The target is a lipocalin family protein from Flavobacteriaceae.

Target sequence: MRKTFTYFFALFFLFISCSTDSETPEENPEDTVSLIGTWYFILYLDDEGEEPATECDGKDYLTFKEDGSFDYGYHYIVGQECENTGGNQTGAWSYITDKVIELDYGNNDTYEVPFSIEDNVLTLTLDEGEGEYQEKYEKEE

Starting nanobody (VHH), numbered sequentially along the chain: QVQLVESGGGLVQAGGSLRLSCAASGFLPGVRLMAWYRQAPGKEREWVAAIVVGSGRTKYADSVKGRFTISRDNAKNTVYLQMNSLKPEDTAVYYCYVANLRRYWGQGTQVTVSA

Here is the predicted structure of the unmutated complex.
Amino acid sequence: MRKTFTYFFALFFLFISCSTDSETPEENPEDTVSLIGTWYFILYLDDEGEEPATECDGKDYLTFKEDGSFDYGYHYIVGQECENTGGNQTGAWSYITDKVIELDYGNNDTYEVPFSIEDNVLTLTLDEGEGEYQEKYEKEE
Amino acid sequence: QVQLVESGGGLVQAGGSLRLSCAASGFLPGVRLMAWYRQAPGKEREWVAAIVVGSGRTKYADSVKGRFTISRDNAKNTVYLQMNSLKPEDTAVYYCYVANLRRYWGQGTQVTVSA
Repeated sequence: MRKTFTYFFALFFLFISCSTDSETPEENPEDTVSLIGTWYFILYLDDEGEEPATECDGKDYLTFKEDGSFDYGYHYIVGQECENTGGNQTGAWSYITDKVIELDYGNNDTYEVPFSIEDNVLTLTLDEGEGEYQEKYEKEE
Repeated sequence: QVQLVESGGGLVQAGGSLRLSCAASGFLPGVRLMAWYRQAPGKEREWVAAIVVGSGRTKYADSVKGRFTISRDNAKNTVYLQMNSLKPEDTAVYYCYVANLRRYWGQGTQVTVSA
């Protein structure tokens, strides 16, 4: 998406032409909104459409930290109350590439997750065999 | 450690019905999607049905639409597959699947449909 506009005029070609490259089609992570911080669940998306977060599951969060840890928490209706079920949890994360992160829940329970950030919206792509779905999160203030 | 346990499989004549269930033996945080897959002998595993946890919206493979119904018990994190009008072609091991940022698979339950 964001890369080819840059070579169209001689005066600006040198700002965006390929001299940047080693071949990275480029979105350098340092030039985008940082993954570091807290993100709240806003949307589930699959091939049949979108499902906005409810008031309760919209409290679900991921917090990515510079030290390579991440915190996460999930919420369910229990009875008639929204509960932080399972409490707050901590795992580890790292970049695999500038478009893929690894989430590590301990004991070799690890997952490679394609991601993108556009504006303040984090999109995580999950491939479940015969189909993909996405979860979108919005960055806290 | 979370384990998914399927039950309700067995042998049934064509035209019959079975109800599969899948229960978690532990806490399942952050589940967005619950599903059933199946694998027939000599074939790749294929998706059968899914339910989106938030809305309860259901999705079906074309081969089972109108015959199978996926449902969920919100209080128990249990997913069901009601299989009606069974055909020999439905013979397979059926697997429960639960997804969030982690992926959980059950051990499978055999369904055999005899002519």

All structures and effects on binding described here are computed by a structure prediction model, and none has been measured in a laboratory.

Step 1 makes the CDR2 substitution Arg57Phe in the starting nanobody, which serves as the template, and predicted affinity falls sharply. Binder Arg57 forms salt bridges with target Asp46, Glu48 and Glu51, whereas the variant cannot be placed on the target with confidence. A neutral aromatic ring is probably a poor partner for this cluster of carboxylates.

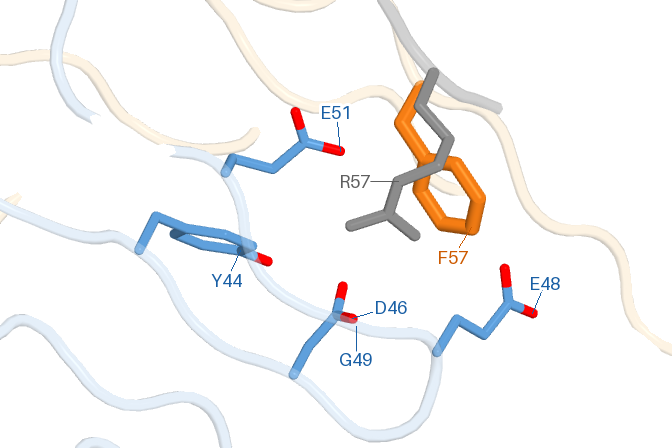
Arg57Phe laid onto the template's pose near target Asp46, Glu48 and Glu51, with the old side chain gray, the new one orange and target residues blue. The close-ups each come from a single predicted structure, whose polar contacts are dashed; some don't hold up in repeat predictions, and the text doesn't count them.

Step 2 combines Leu28Asp and Arg32Gln in CDR1 with Val52Ile in CDR2, and the variant is far inferior by the score. In the template, Arg32 forms salt bridges with target Asp60 and Glu135, Val52 rests against target Tyr44 and Glu51, and Leu28 grazes target Tyr76. No reliable pose emerges for the variant. Removing a positive charge while adding a negative one may be costly on this acidic surface, although the three effects cannot be separated.

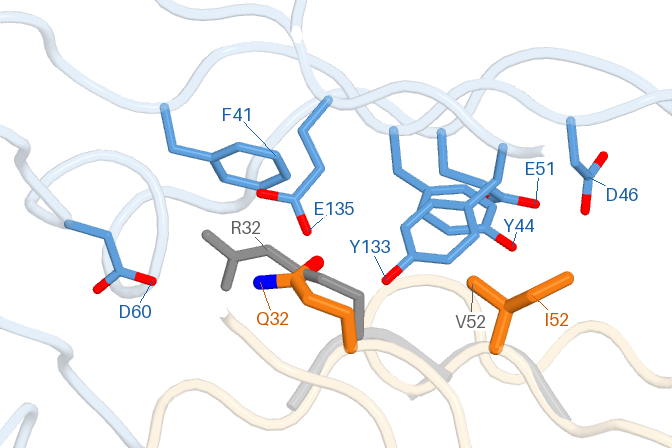
Arg32Gln and Val52Ile overlaid on the template's pose, with target Tyr44, Glu51, Asp60 and Glu135.

In step 3, the CDR2 variant Ser55Asp is predicted to bind much more weakly. The binder's serine hydrogen-bonds to target Glu51. Aspartate would put a second carboxylate beside that glutamate, and repulsion may explain why the modelled complex becomes uncertain.

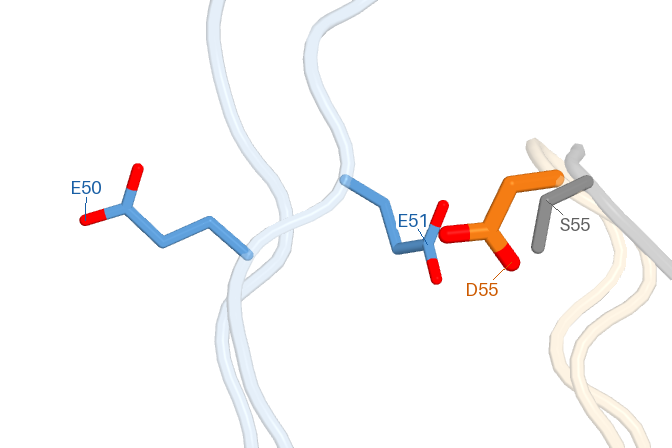
Ser55Asp superimposed on the template's pose beside target Glu50 and Glu51.

Step 4 introduces Gly30Thr in CDR1, and predicted affinity falls. Glycine only brushes target Tyr74, while threonine lies against target Asp57 and hydrogen-bonds to the backbone of target His75. Elsewhere, binder Tyr37 gains packing against target Glu128, and binder Phe27 loses it against target Thr85. These contacts do not readily explain the decline.

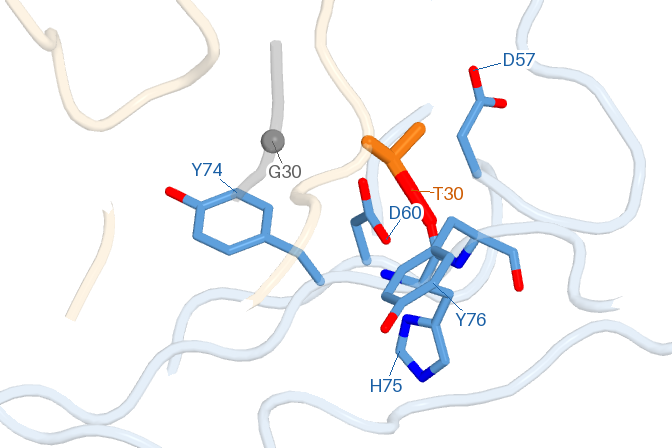
Gly30Thr with target Asp57, Tyr74 and His75.

Step 5 changes CDR1 through Pro29Tyr, Arg32Asn and Leu33Asp, giving a design far inferior by the score. The template's Pro29 and Leu33 lie against target Tyr74 and Tyr133, respectively, and its Arg32 pairs with target Asp60 and Glu135. The variant has no dependable placement. Lost salt bridges and an acid in place of a nonpolar contact could both contribute.

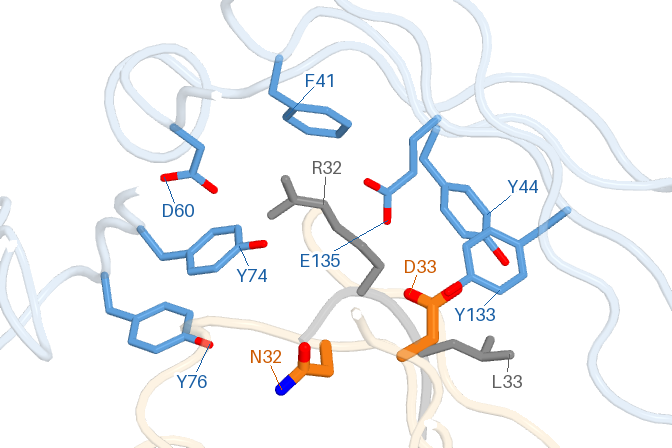
Arg32Asn and Leu33Asp laid onto the template's pose, with target Asp60, Tyr133 and Glu135.

With Leu28Ala in CDR1, step 6 yields a variant predicted to bind more weakly. Leucine makes marginal contact with target Tyr76, and alanine makes equally marginal contact with target Thr85, while binder Tyr37 gains packing against target Glu128. The contacts offer no clear cause, though leucine may help to shape the loop.

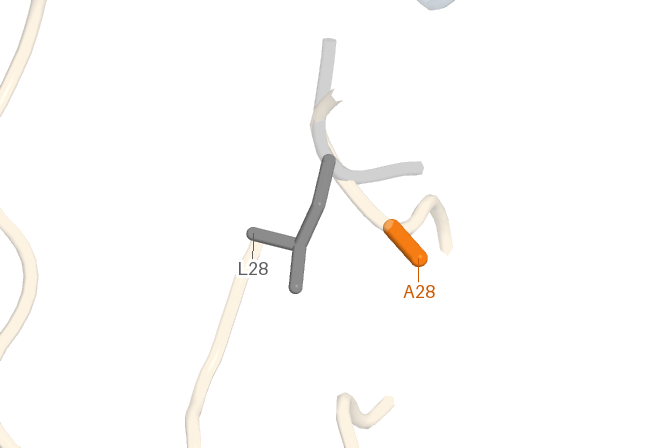
Leu28Ala, with the template laid onto the variant's pose and no target residue near enough to draw.

Step 7 pairs Phe27Tyr with Pro29Thr in CDR1, and predicted affinity is essentially unchanged. Binder Phe27 lies against target Thr85 and Gly86, but the tyrosine holds no stable contact. The threonine keeps proline's contact with target Tyr74 and adds Thr85, while binder Arg103 loses its packing against target Glu128. Gains and losses may roughly cancel, and the template is retained.

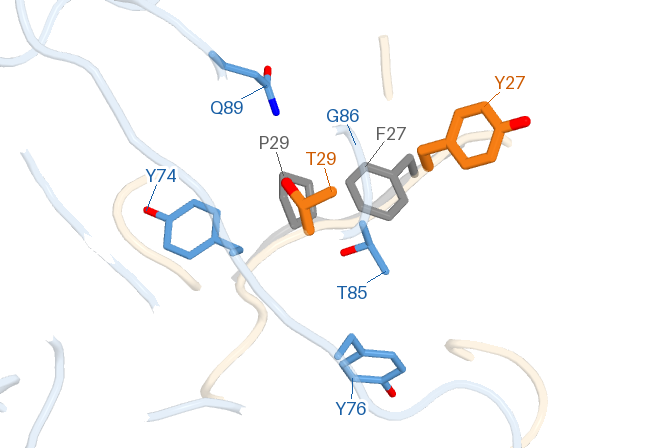
Phe27Tyr and Pro29Thr with target Tyr74, Thr85 and Gly86.

Step 8 brings together Arg32Val in CDR1 and Arg57Asn and Lys59Tyr in CDR2, and predicted affinity falls steeply. All three original residues form salt bridges: Arg32 with target Asp60 and Glu135, Arg57 with target Asp46, Glu48 and Glu51, and Lys59 with target Asp46 and Asp47. Neutral replacements cannot preserve these pairings, which plausibly accounts for the lack of a well-defined complex.

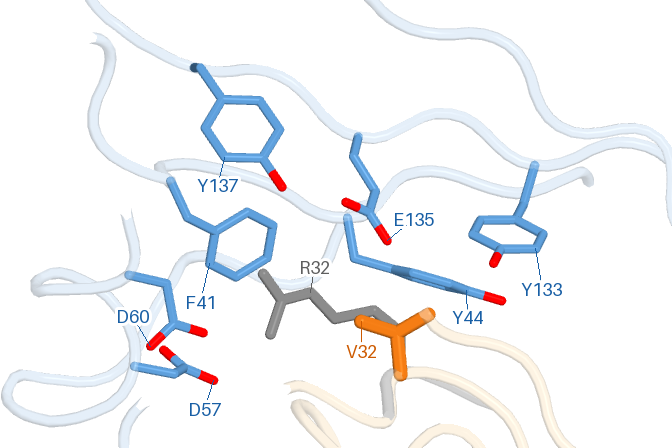
Arg32Val overlaid on the template's pose, with target Phe41, Tyr44, Asp60 and Glu135.

In step 9, the combination of Leu28Ile, Arg32Pro and Arg57Asp is predicted to bind far more weakly. Its pose is too uncertain to assign contacts. The binder's lightly engaged Leu28 changes conservatively, but both salt-bridging arginines disappear. Proline may also constrain CDR1, and the new CDR2 aspartate would face the acids around target Glu48.

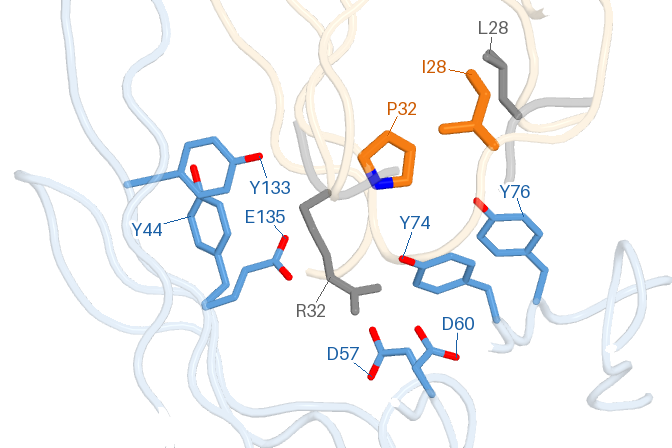
Arg32Pro and Leu28Ile superimposed on the template's pose, with target Asp60, Tyr76 and Glu135.

Step 10 introduces Gly54Asn in CDR2, and predicted affinity rises. Glycine has no persistent contact with the target, whereas asparagine hydrogen-bonds to target Asp57. The neutral amide probably suits this site because it can donate a hydrogen bond to a carboxylate without bringing negative charge. This variant becomes the template.

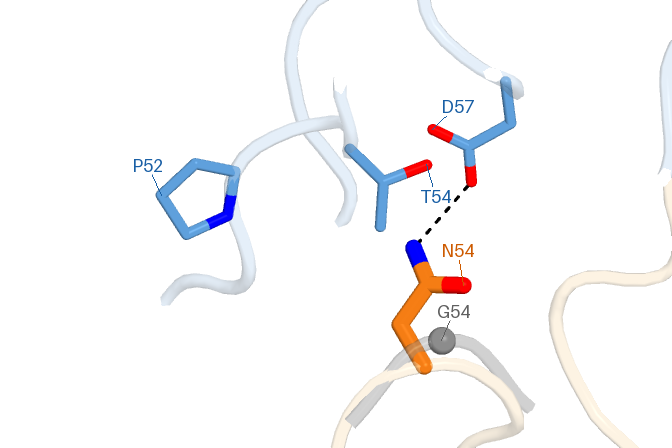
Gly54Asn with target Pro52, Thr54 and Asp57.

Step 11 couples Arg57Lys in CDR2 with Arg102Thr in CDR3, and the result is far inferior to the template by the score. Binder Arg57 pairs with target Asp46, Glu48 and Glu51, while binder Arg102 pairs with target Asp109 and lies against target Tyr105 and Tyr111. The variant cannot be docked reliably. Lysine keeps the charge but lacks arginine's broad hydrogen-bonding group, and threonine gives up both charge and reach, so either could be responsible.

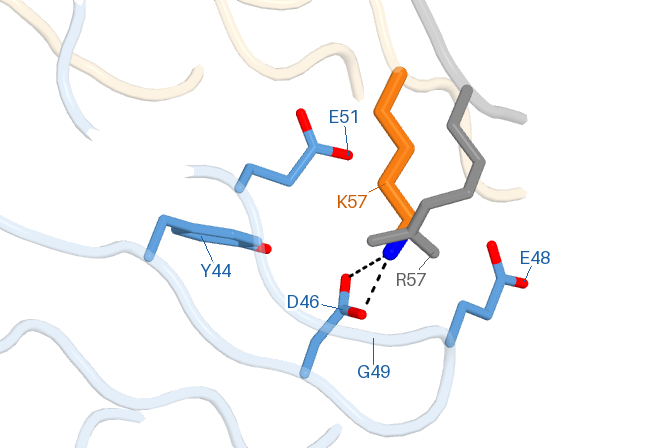
Arg57Lys with target Asp46, Glu48 and Glu51.

In step 12, Leu33Arg in CDR1 and Asn100Thr in CDR3 give a design predicted to bind more tightly. Arginine preserves leucine's packing against target Tyr133 and extends it to target Tyr44. Threonine gives up asparagine's hydrogen bond to target Tyr74 and only skims target Tyr111, Leu126 and Tyr133.

Nearby, binder Arg32 gains a salt bridge with target Asp57, and the backbones of binder Ala99 and Leu101 gain hydrogen bonds to target Tyr133 and Tyr105, respectively. Binder Arg102 and Arg103 each lose an interaction with target Tyr111. The benefit may come from added positive charge, a resettled CDR3 or both, and the two substitutions enter the template together.

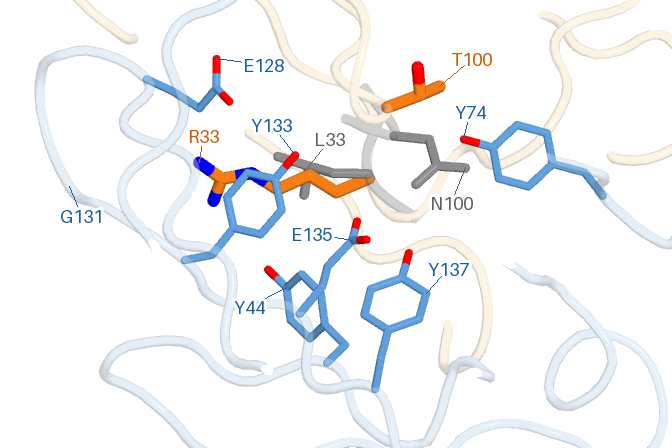
Leu33Arg and Asn100Thr with target Tyr44, Tyr74 and Tyr133.

Step 13 makes Ser55Gly in CDR2, which is about level with the template by the score. The hydrogen bond to target Glu51 gives way to a faint contact. Meanwhile, binder Asn54 gains a hydrogen bond to the backbone of target Pro52, and binder Arg57 gains packing against target Glu48. The serine hydroxyl thus appears dispensable, suggesting that Ser55Asp suffers mainly from its charge. The template keeps serine.

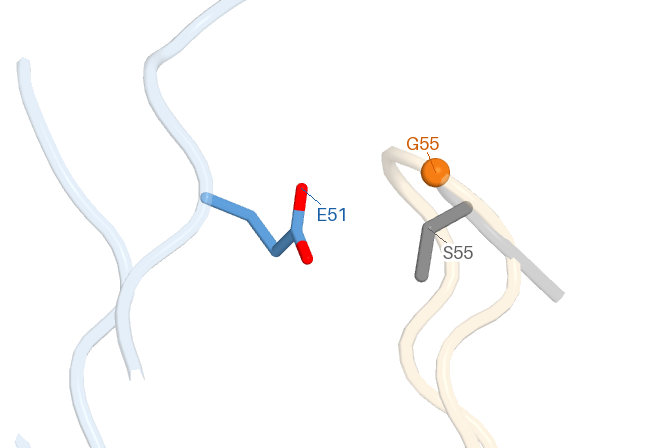
Ser55Gly beside target Glu51.

Step 14 combines Val52Arg in CDR2 with Ala99Gly and Thr100His in CDR3, and predicted affinity rises greatly. The pose shifts, and where threonine made only glancing contacts, binder His100 nestles against target Tyr72, Tyr74 and Glu135. It hydrogen-bonds to the latter two and, through its backbone, to target Gln89. Binder Arg52 keeps valine's contact with target Tyr44 but not Glu51, and binder Gly99 loses alanine's packing and backbone hydrogen bond with target Tyr133.

CDR1 also resettles. Its Gly30 forms a backbone-to-backbone hydrogen bond with target Gly87, Arg32 hydrogen-bonds to target Tyr72, and Arg33 meets target Glu128, while binder Phe27, Leu28 and Pro29 lose contacts. Histidine's polar aromatic ring seems well matched to a site of tyrosines and a carboxylate, but glycine's flexibility and the extra arginine may matter as well. All three substitutions pass into the template.

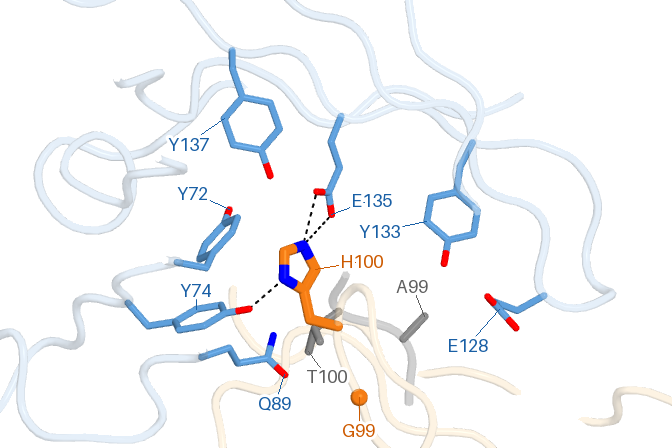
Thr100His and Ala99Gly with target Tyr72, Tyr74, Gln89, Tyr133 and Glu135.

In step 15, the CDR3 substitution Arg103Gln is inferior by the score. Glutamine retains the packing against target Tyr111 but loses arginine's salt bridge and packing with target Glu128. Binder Tyr97 also loses its packing against that glutamate, and binder His100 loses its backbone bond to target Gln89. New hydrogen bonds from binder Val31 and Arg102 to target Tyr76 and Gln89 apparently do not make up for these losses.

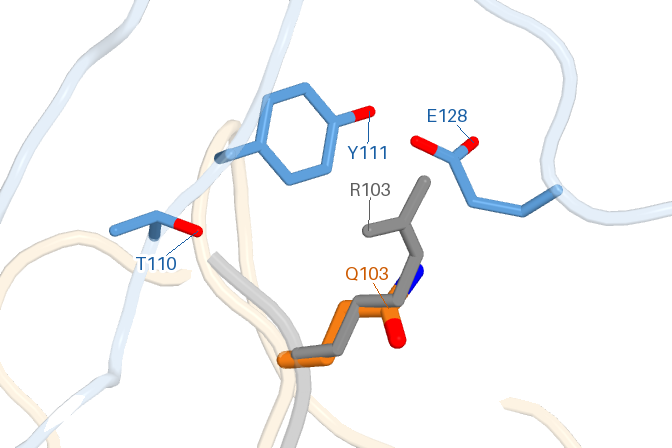
Arg103Gln with target Thr110, Tyr111 and Glu128.

Step 16 introduces Arg102Val in CDR3, and the variant is predicted to bind much more weakly. Arginine runs alongside target Gln89 and Tyr105 and forms a salt bridge with target Asp109, whereas valine only packs against target Tyr72 and Tyr105. The backbone hydrogen bonds of binder Gly30 and His100 also vanish. Although binder Arg33 and Lys59 gain salt bridges elsewhere, a short, neutral side chain seems unable to stand in for this arginine, in keeping with the threonine variant of step 11.

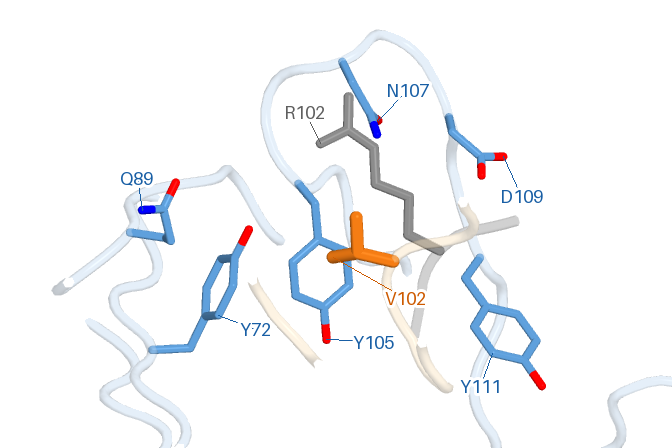
Arg102Val with target Tyr72, Gln89, Tyr105 and Asp109.

Step 17 joins Pro29Gly and Arg32Pro in CDR1 with Leu101Lys in CDR3, and predicted affinity falls sharply. Binder Leu101 sits among target Tyr72, Leu103, Tyr111 and Leu124. In the variant's shifted pose, lysine instead lies against target Tyr74 and Tyr105, pairs with target Glu135 and hydrogen-bonds to target Tyr137. Binder Pro32 keeps none of arginine's contacts, while Gly29 trades proline's faint contacts for a backbone hydrogen bond to target Thr85. Losing the nonpolar anchor and Arg32 probably outweighs the new polar interactions, though no single substitution can be blamed.

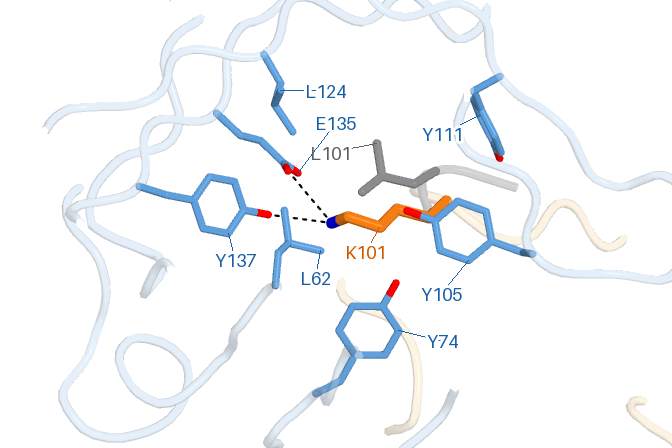
Leu101Lys with target Tyr74, Tyr105, Leu124, Glu135 and Tyr137.

The best design overall is the template from step 14, which is far superior to the starting nanobody by the score and has a confidently predicted interface. It carries Leu33Arg, Val52Arg, Gly54Asn, Ala99Gly and Asn100His, the last by way of threonine.

Final sequence: QVQLVESGGGLVQAGGSLRLSCAASGFLPGVRRMAWYRQAPGKEREWVAAIRVNSGRTKYADSVKGRFTISRDNAKNTVYLQMNSLKPEDTAVYYCYVGHLRRYWGQGTQVTVSA

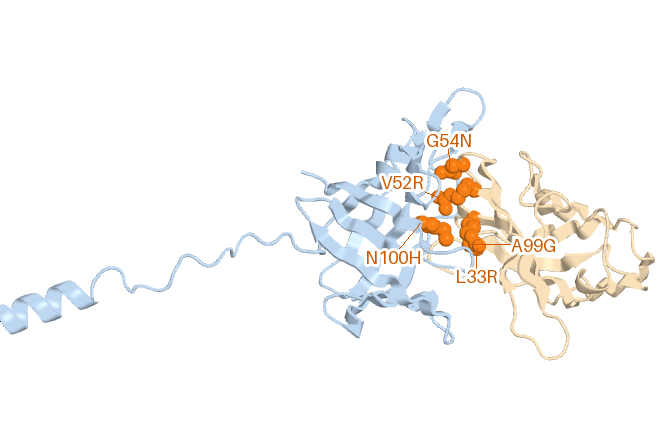
The final complex, with the target pale blue, the binder pale orange and side chains that differ from the start as orange spheres.

The predictions favor a binder that meets this target's many carboxylates with long, positively charged side chains. In the binder, Arg57 engages target Asp46 and Glu51, Arg102 engages target Asp109, and Arg103 engages target Glu128. Each is supported by a single neutral substitution that lowers predicted affinity, most severely at positions 57 and 102. Binder Arg32, paired with target Asp60 and Glu135, also appears important, though it is only ever replaced alongside other residues. Binder Arg33 and Lys59 extend the pattern to target Glu130 and Asp47.

Among the target's tyrosines and leucines, the favored design places a nonpolar leucine at binder position 101 and a hydrogen-bonding histidine at 100, the latter accompanied by Gly99 and Arg52. A neutral hydrogen-bond donor is favored at binder position 54, and the framework aromatics Tyr37 and Trp47 cover the target loop from Glu128 to Glu130. Binder position 55 accepts serine or glycine, and positions 27 and 29 tolerate some change, but Leu28 and Gly30 are preferred to the alanine and threonine tried there. The predictions disfavor stripping out salt-bridging arginines, placing acids near the target's carboxylates and, less certainly, putting a charge at binder position 101.